The target is a transcriptional regulator.

Target sequence: MRMTIGERIKIMRESERLTSLPDTAKMLGLNRDALWRYESGKTIPNAEVIEQILNNPRFEKYALWFMTGKIAPESGQIAPALAHYGQEPTDLPPSERKIG

Starting antibody Fv, numbered sequentially along each chain: VH: QVQLVQSGAEVKKPGASVKVSCKASGYTDNNFALNWMRQAPGQGLEWMGWIVPANGRTTYADKFQGRVTFTLDTSISTAYMELSRLRSDDTAVYYCARVNDDDDGSPGGFYIWGQGTLVTVSS VL: DVVMTQSPLSLPVTLGQPASISCRSSQSLLNRYGDTLLHWYLQKPGQSPQLLIYLVSNRASGVPDRFSGSGSGTDFTLKISRVEAEDVGVYYCMQESKNSTTFGQGTKLEIK

Here is the predicted structure of the unmutated complex.
Amino acid sequence: MRMTIGERIKIMRESERLTSLPDTAKMLGLNRDALWRYESGKTIPNAEVIEQILNNPRFEKYALWFMTGKIAPESGQIAPALAHYGQEPTDLPPSERKIG
Amino acid sequence: QVQLVQSGAEVKKPGASVKVSCKASGYTDNNFALNWMRQAPGQGLEWMGWIVPANGRTTYADKFQGRVTFTLDTSISTAYMELSRLRSDDTAVYYCARVNDDDDGSPGGFYIWGQGTLVTVSS
Amino acid sequence: DVVMTQSPLSLPVTLGQPASISCRSSQSLLNRYGDTLLHWYLQKPGQSPQLLIYLVSNRASGVPDRFSGSGSGTDFTLKISRVEAEDVGVYYCMQESKNSTTFGQGTKLEIK
């Protein structure tokens, strides 16, 4: 297993230069410690939480990458800047992308 | 509400292993870490690590790294803690515990605790 | 590891009087996440621990309002405004991190 859901959330957050987890949680409509627990792997966010995160205007451009590891730049779907350097963006499974 | 029911007391000799079970009953959300603690007689609580049932990820406290293993049998909603190469100072009550998963996506502290399992290590 | 130090370790209290328990961490618990993952538990005689306070100052469900928590950084306090007989037991503070969770030594509260 390569990249957890929590690690993908962290990549998006850091790529948006959102350094405060409480402020980011507030922006996303989540409880203050929720992001910490998701990013640490102690809690797996449920589908409603994932939808809440990916519908946010800061993150919706990463939704395809988040769910599939693929991108579609012509449709405005891109990878976060901190996604694993050197990965093939469209054909690799998400499990081969690592953030570090 | 979820309840955690642990296996019964065990008596072991030094050098043996013990495997304590923790069965979830009622509604349970496998997305939340299950934590293991122990408490030696007359002593305080000591955290041993956690496992997330849905994906099997584990973290072990440094003190127990290499001696403790957390496993799952998801078909019966049961987690296991196995401690190997037992010593007399491993005599303790072992607990499983987790956060509350009923009301929000950001639960606080360990709200749900098993009843504890006494493991006695004596020659 | 973060060492959590409680004081006092033994706390005899007269019924109806206030009680205060201190918990100090060896490192600041103000982490880069902006929250302080410090919790308080009561272990009544013969029972599993039960959560009293989470995230420094939030009472767990069913916990009476005579219990309150406060503090920041390295210094945290649990207060009981008026001790009742059912408050007897050992109180633990706990800090929670990804790779290390540690408890204080415990404070045994007894009615004198």

All structures and outcomes described here are computed predictions, not measurements.

The first mutant pairs H:Ser106→Gly with L:Ser97→Lys (H: and L: mark the binder's heavy and light chains; target residues have no prefix). Here the mutations lower predicted binding. In the starting design, H:Ser106 only grazes target Asn31, Asp33 and Ala34, while L:Ser97 makes a backbone hydrogen bond to target Lys42. The mutant cannot be placed reliably on the target. A new lysine beside Lys42 may be repelled, although the glycine could also contribute by loosening CDR-H3. The starting design remains the incumbent, the best so far.

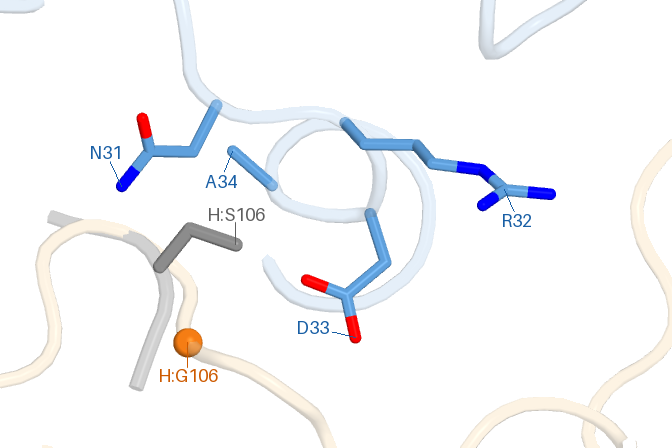
H:Ser106→Gly near target Asn31, Arg32, Asp33 and Ala34, with the old side chain gray, the new residue orange and the target's residues blue. These views use one predicted model apiece and draw its polar contacts as dashes; the discussion ignores those that don't recur across predictions.

With L:Arg32→Thr and L:Asp35→Lys, the binder's modelled hold on the target loosens. Both sit in CDR-L1, where L:Arg32 hardly reaches target Thr19 but L:Asp35 forms a salt bridge with target Arg32. No dependable pose emerges. Replacing that attraction with two positive charges is the likelier cause, though the mutations are not separated. The incumbent stays.

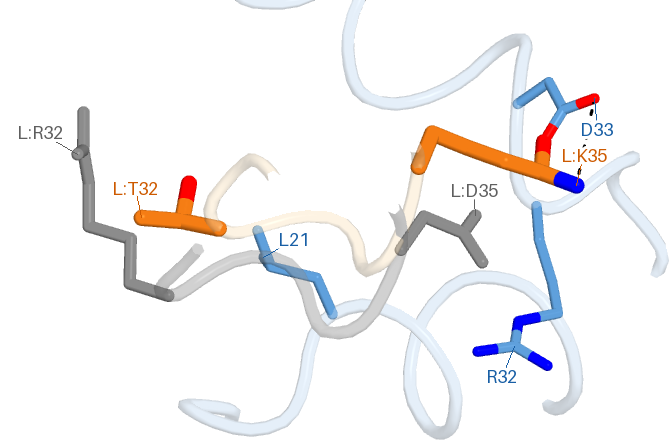
L:Asp35→Lys and L:Arg32→Thr with target Leu21, Arg32 and Asp33.

Introducing H:Asn31→Ser and H:Pro107→Asn into the binder lowers its predicted affinity. H:Asn31, in CDR-H1, rests against target Ile44, and their backbones share a hydrogen bond. H:Pro107 skims target Asp33 and Arg37. The mutant's placement is uncertain, so reduced packing from the shorter serine and lost proline rigidity are only possibilities. Neither mutation is kept.

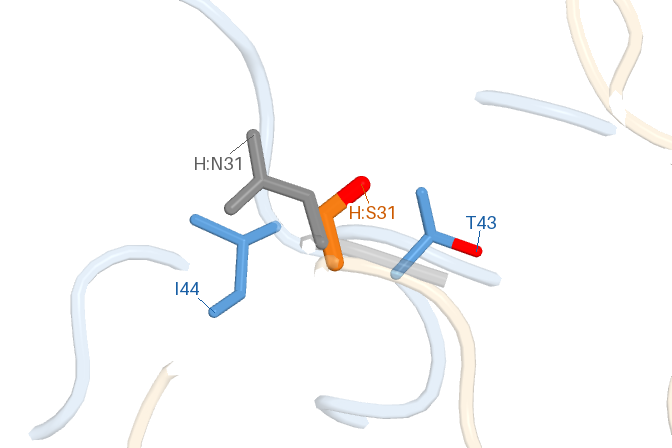
H:Asn31→Ser beside target Thr43 and Ile44.

Where H:Phe32→His is made, the binder's computed affinity climbs. The phenylalanine in CDR-H1 lies against target Thr43. Histidine preserves that packing and adds a hydrogen bond to the same residue. A ring with polar nitrogens appears to suit threonine, which offers a hydroxyl as well as a methyl group. This mutant becomes the incumbent.

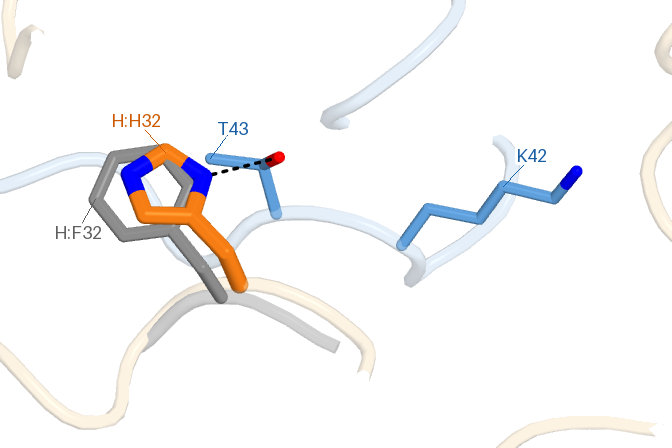
H:Phe32→His beside target Lys42 and Thr43.

Binding-wise, the mutant carrying L:Tyr33→Ile and L:Glu96→Gln is predicted to be impaired. In the incumbent, both original residues contact target Trp36, and L:Glu96, in CDR-L3, forms salt bridges with target Arg37 and Lys42. The mutant has no trustworthy pose. Glutamine lacks the charge for either bridge, a plausible cost, but losing the tyrosine ring may matter too. The pair is dropped.

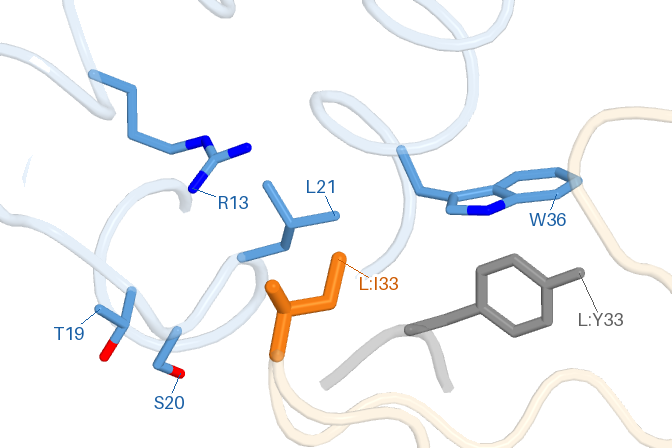
L:Tyr33→Ile, with the mutant laid onto the earlier design's pose, near target Arg13, Leu21 and Trp36.

Here L:Tyr33→Phe together with L:Thr101→Phe lowers predicted binding sharply. L:Tyr33 leans on target Trp36, and L:Thr101, in CDR-L3, just reaches target Lys42. One mutation removes a hydroxyl, while the other puts a bulky nonpolar ring near a charged group. Crowding around Lys42 is conceivable, but without a reliable pose neither can be singled out. The incumbent stands.

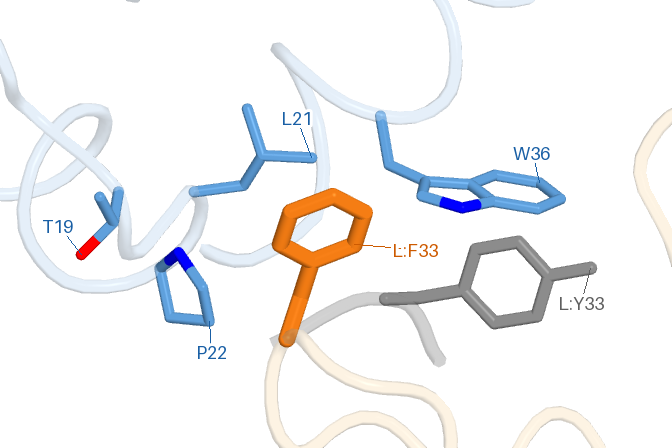
L:Tyr33→Phe among target Thr19, Leu21, Pro22 and Trp36.

With H:Asn55→Tyr, the binder's hold on the target is expected to loosen. The asparagine, in CDR-H2, sits against target Ile44, and the mutant no longer settles into a well-defined complex. Although tyrosine offers more hydrophobic surface, the space beside Ile44 may be too small for it. The asparagine is retained.

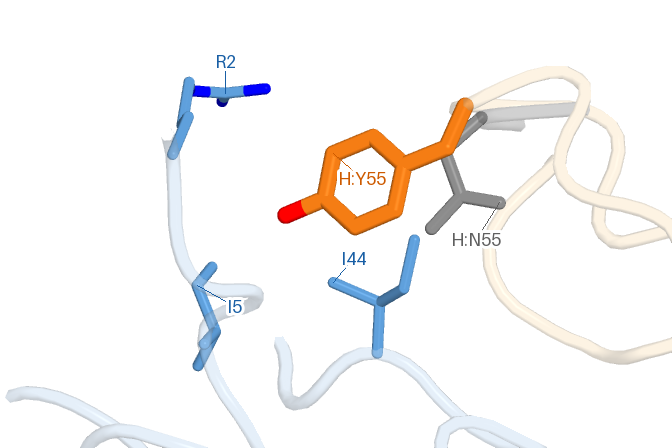
H:Asn55→Tyr near target Arg2, Ile5 and Ile44.

Introducing H:Gly109→Asp and L:Lys98→Glu lowers the binder's computed affinity. Beforehand, H:Gly109 brushes target Arg37 and L:Lys98 lies against target Ser40. Neither new acid finds a stable partner. The binder shifts, losing the salt bridge from L:Glu96 to Arg37 and the backbone hydrogen bond from L:Ser97 to Lys42. The cost seems to extend to neighbouring contacts, and both mutations are discarded.

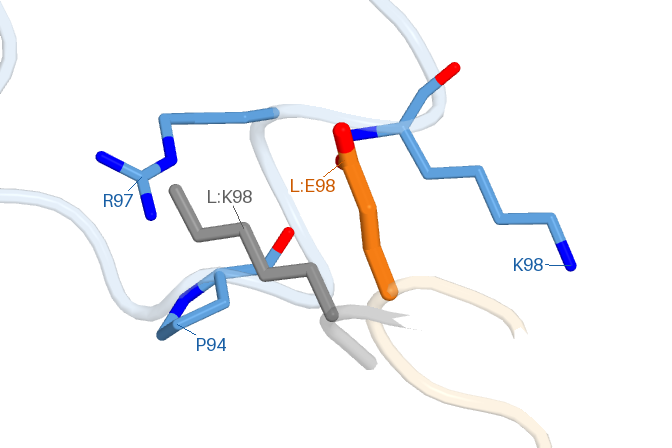
L:Lys98→Glu, with the old binder laid onto the new pose, near target Pro94, Arg97 and Lys98.

In predicted binding, the mutant with H:Ala33→Trp and H:Asn55→Tyr is severely impaired. H:Ala33 lies close enough to target Lys42 for packing and a hydrogen bond between backbones, while H:Asn55 contacts target Ile44. No credible pose remains. The tyrosine is already unfavorable alone, and the larger drop suggests that tryptophan adds harm, perhaps by forcing the backbones apart. The incumbent is unchanged.

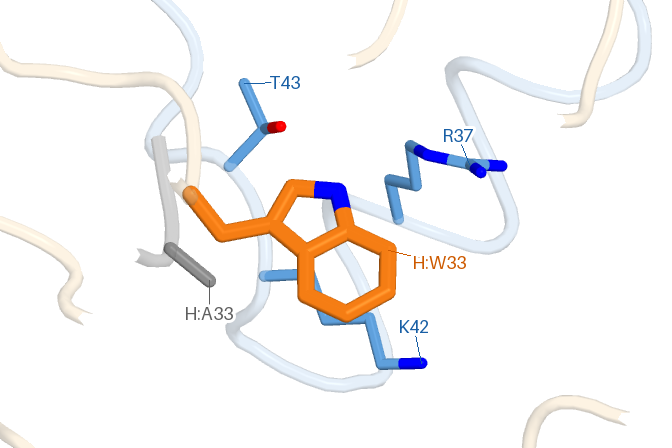
H:Ala33→Trp beside target Arg37, Lys42 and Thr43.

Where L:Thr101→Ser is made, modelled affinity is roughly preserved. Serine, like threonine, makes only glancing contact with target Lys42, so the threonine's methyl group appears to contribute little. With no clear gain, the incumbent keeps threonine.

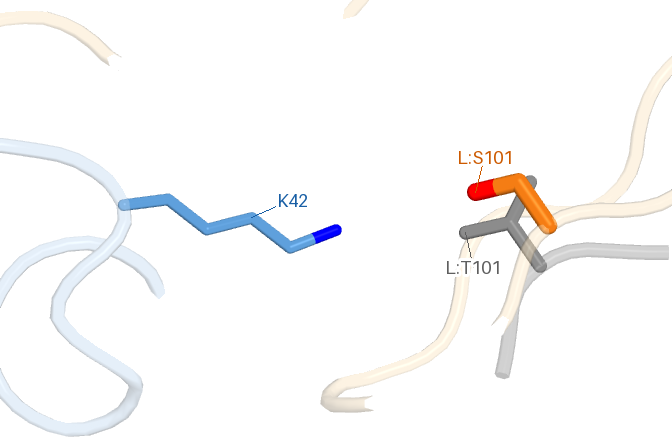
L:Thr101→Ser near target Lys42.

Here L:Tyr33→Asp raises predicted binding. The tyrosine's packing against target Trp36 gives way to salt bridges with target Lys10 and Arg13. The aspartate also nestles against Arg13 and Leu21, and its backbone hydrogen-bonds to that of Leu21. Elsewhere, H:Val99 gains contact with target Arg37. Target Glu14 and Glu39 bring like charges close, but the two basic partners apparently outweigh them. This mutant is the new incumbent.

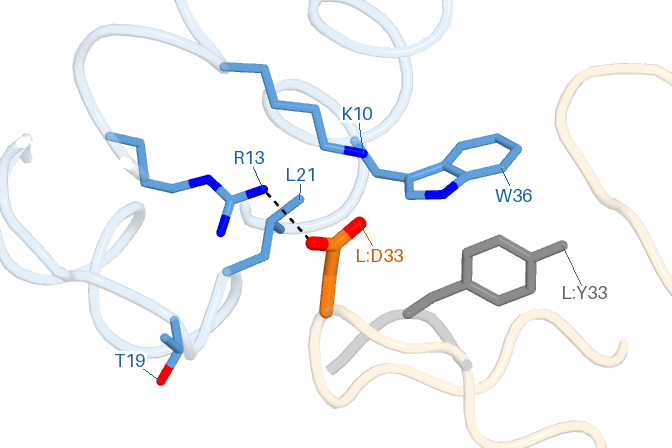
L:Tyr33→Asp among target Lys10, Arg13, Leu21 and Trp36.

With L:Asp35→Glu and L:Leu37→Gln, the binder's modelled hold tightens. L:Asp35 touches target Pro22 and pairs with target Arg32. The longer glutamate keeps that salt bridge while lying against target Leu21 and Trp36. L:Gln37 retains the leucine's contact with Trp36 and adds a hydrogen bond to target Asp33. Extra reach and a polar tip could each help, and both mutations pass into the incumbent together.

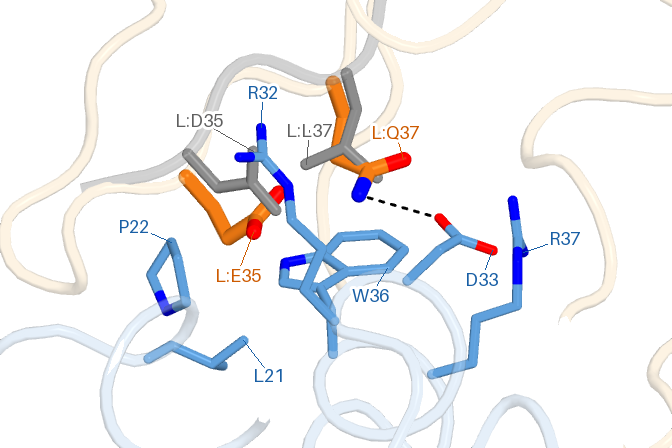
L:Asp35→Glu and L:Leu37→Gln with target Leu21, Pro22, Arg32, Asp33 and Trp36.

Introducing H:Val52→Glu and H:Gly108→Gln greatly lowers predicted affinity. H:Val52 fits against target Lys42 and Ile44, whereas glutamate merely grazes target Thr4 and Gly41. H:Gln108 turns glycine's faint contacts into packing and hydrogen bonds with target Arg37 and Asp33, bonding to the latter's backbone. H:Trp50 gains contact with Gly41, as do H:Pro53 and H:Ala54 with Ile44. However, H:Asn55 leaves Ile44, H:Arg57 leaves Thr4, and L:Gln37 loses its hydrogen bond to target Asp33. Putting a charge at a hydrophobic contact may cost more than the new contacts repay, though the glutamine could share responsibility. Neither is adopted.

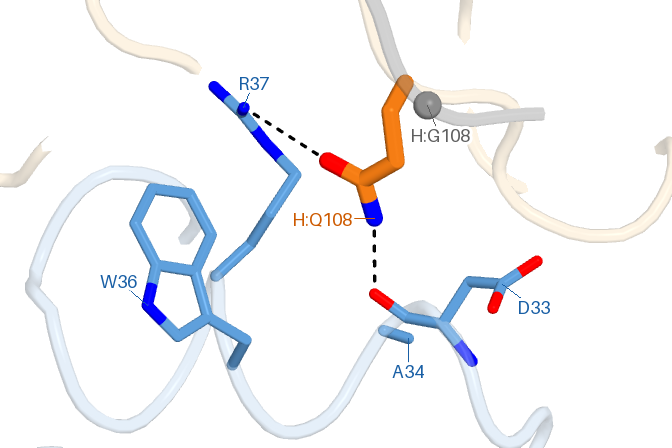
H:Gly108→Gln beside target Asp33, Ala34, Trp36 and Arg37.

Where the reversion L:Asp33→Tyr is made, computed affinity slips. Tyrosine keeps the packing against target Arg13 and Leu21 and the backbone bond to Leu21. It also hydrogen-bonds to target Glu14, and H:Gly108 gains a backbone bond to target Asp33. What disappears is the pair of salt bridges to Lys10 and Arg13, which points to charge as the aspartate's main advantage. L:Asp33 stays.

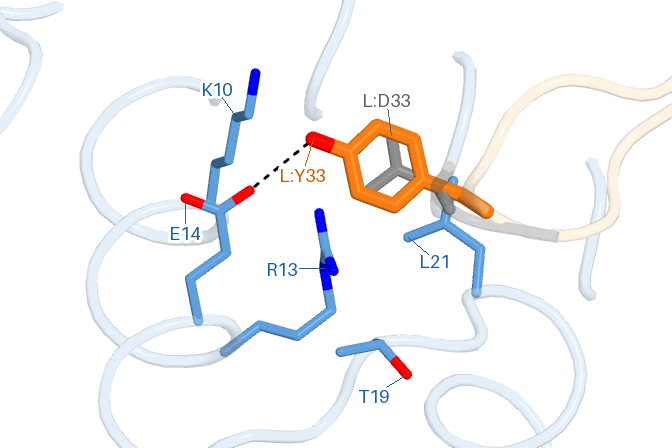
L:Asp33→Tyr among target Lys10, Arg13, Glu14 and Leu21.

Binding-wise, the H:Asn100→His mutant is predicted to be essentially unchanged. Neither residue at this CDR-H3 position makes a lasting contact with the target, which probably explains the indifference. The incumbent keeps asparagine.

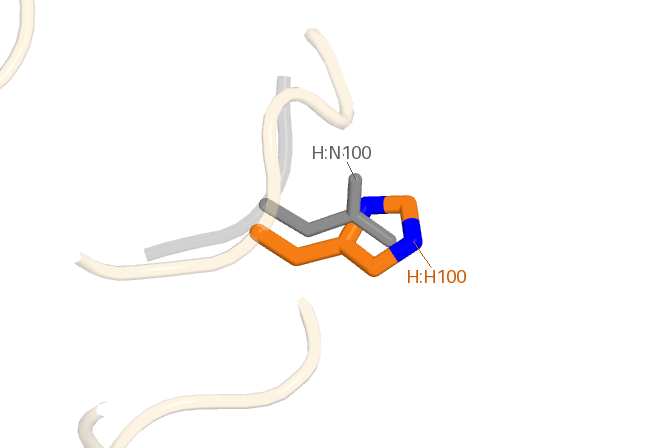
H:Asn100→His, with no target residue close enough to draw.

Here L:Asn31→Asp and L:Thr101→Asp raise computed binding. Two marginal contacts become specific: L:Asp31 hydrogen-bonds to target Trp36, and L:Asp101 forms a salt bridge with target Lys42. H:Gly108 also gains a backbone hydrogen bond to target Asp33. Carboxylates suit both the indole NH of tryptophan and the charge of lysine, which neither serine nor phenylalanine at L:101 could balance. The individual contributions are unresolved, and both mutations join the incumbent.

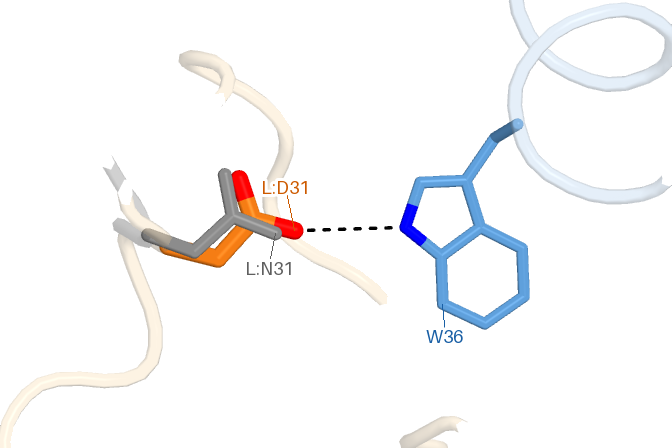
L:Asn31→Asp beside target Trp36.

With L:Lys98→Tyr, the binder's predicted hold loosens. The lysine rests on target Ser40, but tyrosine finds no consistent contact, and neighbouring L:Ser97 loses its backbone hydrogen bond to target Lys42. Lysine may help seat this stretch of CDR-L3 in a way that a rigid ring cannot. It is retained.

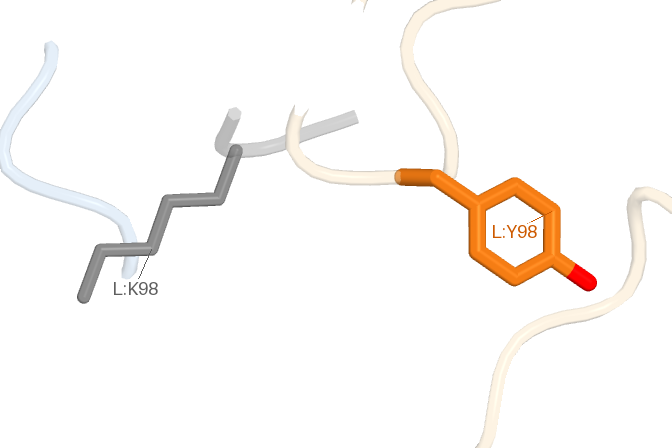
L:Lys98→Tyr, with the old binder laid onto the new pose and no target residue close enough to draw.

Introducing H:His32→Asn and L:Lys98→Glu lowers the binder's expected affinity. Asparagine keeps the hydrogen bond to target Thr43 but gives up the ring's packing. Glutamate still contacts target Ser40, as lysine does, while L:Gln37 loses its hydrogen bond to target Asp33. Either the missing ring or the reversed charge could be responsible, and the incumbent stays.

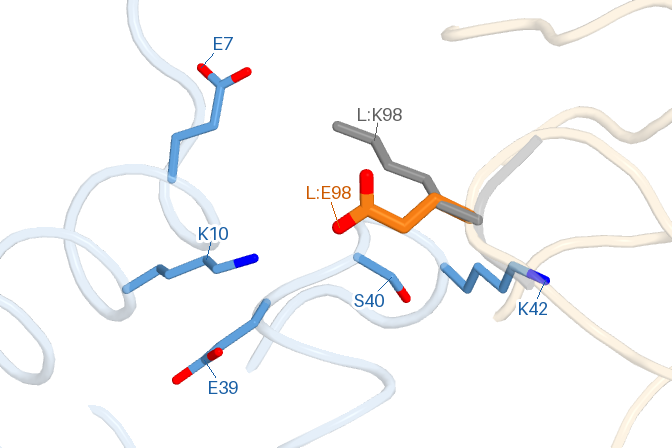
L:Lys98→Glu near target Glu7, Lys10, Glu39, Ser40 and Lys42.

The best design overall carries H:Phe32→His, L:Asn31→Asp, L:Tyr33→Asp, L:Asp35→Glu, L:Leu37→Gln and L:Thr101→Asp. Its predicted binding is far better than that of the starting design, and its interface is modelled with confidence.

Final sequence: VH: QVQLVQSGAEVKKPGASVKVSCKASGYTDNNHALNWMRQAPGQGLEWMGWIVPANGRTTYADKFQGRVTFTLDTSISTAYMELSRLRSDDTAVYYCARVNDDDDGSPGGFYIWGQGTLVTVSS VL: DVVMTQSPLSLPVTLGQPASISCRSSQSLLDRDGETQLHWYLQKPGQSPQLLIYLVSNRASGVPDRFSGSGSGTDFTLKISRVEAEDVGVYYCMQESKNSDTFGQGTKLEIK

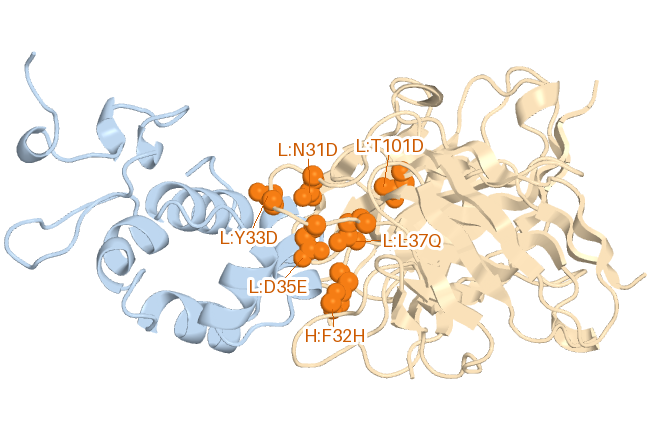
The whole final complex, with the target pale blue, the binder pale orange and the side chains that differ from the start as orange spheres.

Against this target, the predictions favor a light chain with acids placed beside specific partners: L:Asp33 at target Lys10 and Arg13, L:Glu35 at Arg32, L:Glu96 at Arg37 and Lys42, and L:Asp101 at Lys42. Around target Trp36, they favor packing combined with polar groups, including a hydrogen-bond acceptor at L:31 and a glutamine at L:37 that also reaches target Asp33. Several of these residues arrive in pairs, so the clearest individual evidence is for L:Asp33.

In the heavy chain, the predictions favor a close fit along the target loop from Lys42 to Ile44. H:Asn31 and the small H:Ala33 supply backbone hydrogen bonds, a polar ring at H:32 both contacts and bonds to Thr43, and H:Trp50 and the compact H:Val52 and H:Asn55 cover Lys42 and Ile44.

The predictions disfavor tyrosine at H:55 and replacing L:Lys98 and, on the weaker evidence of paired mutations, bulk at H:33 or L:101, a charge at H:52, and loss of the acid at L:35 or L:96. Extra negative charge or extra contacts are not enough in themselves: the favored designs give each new polar group a partner while preserving the packing and backbone bonds along that target loop.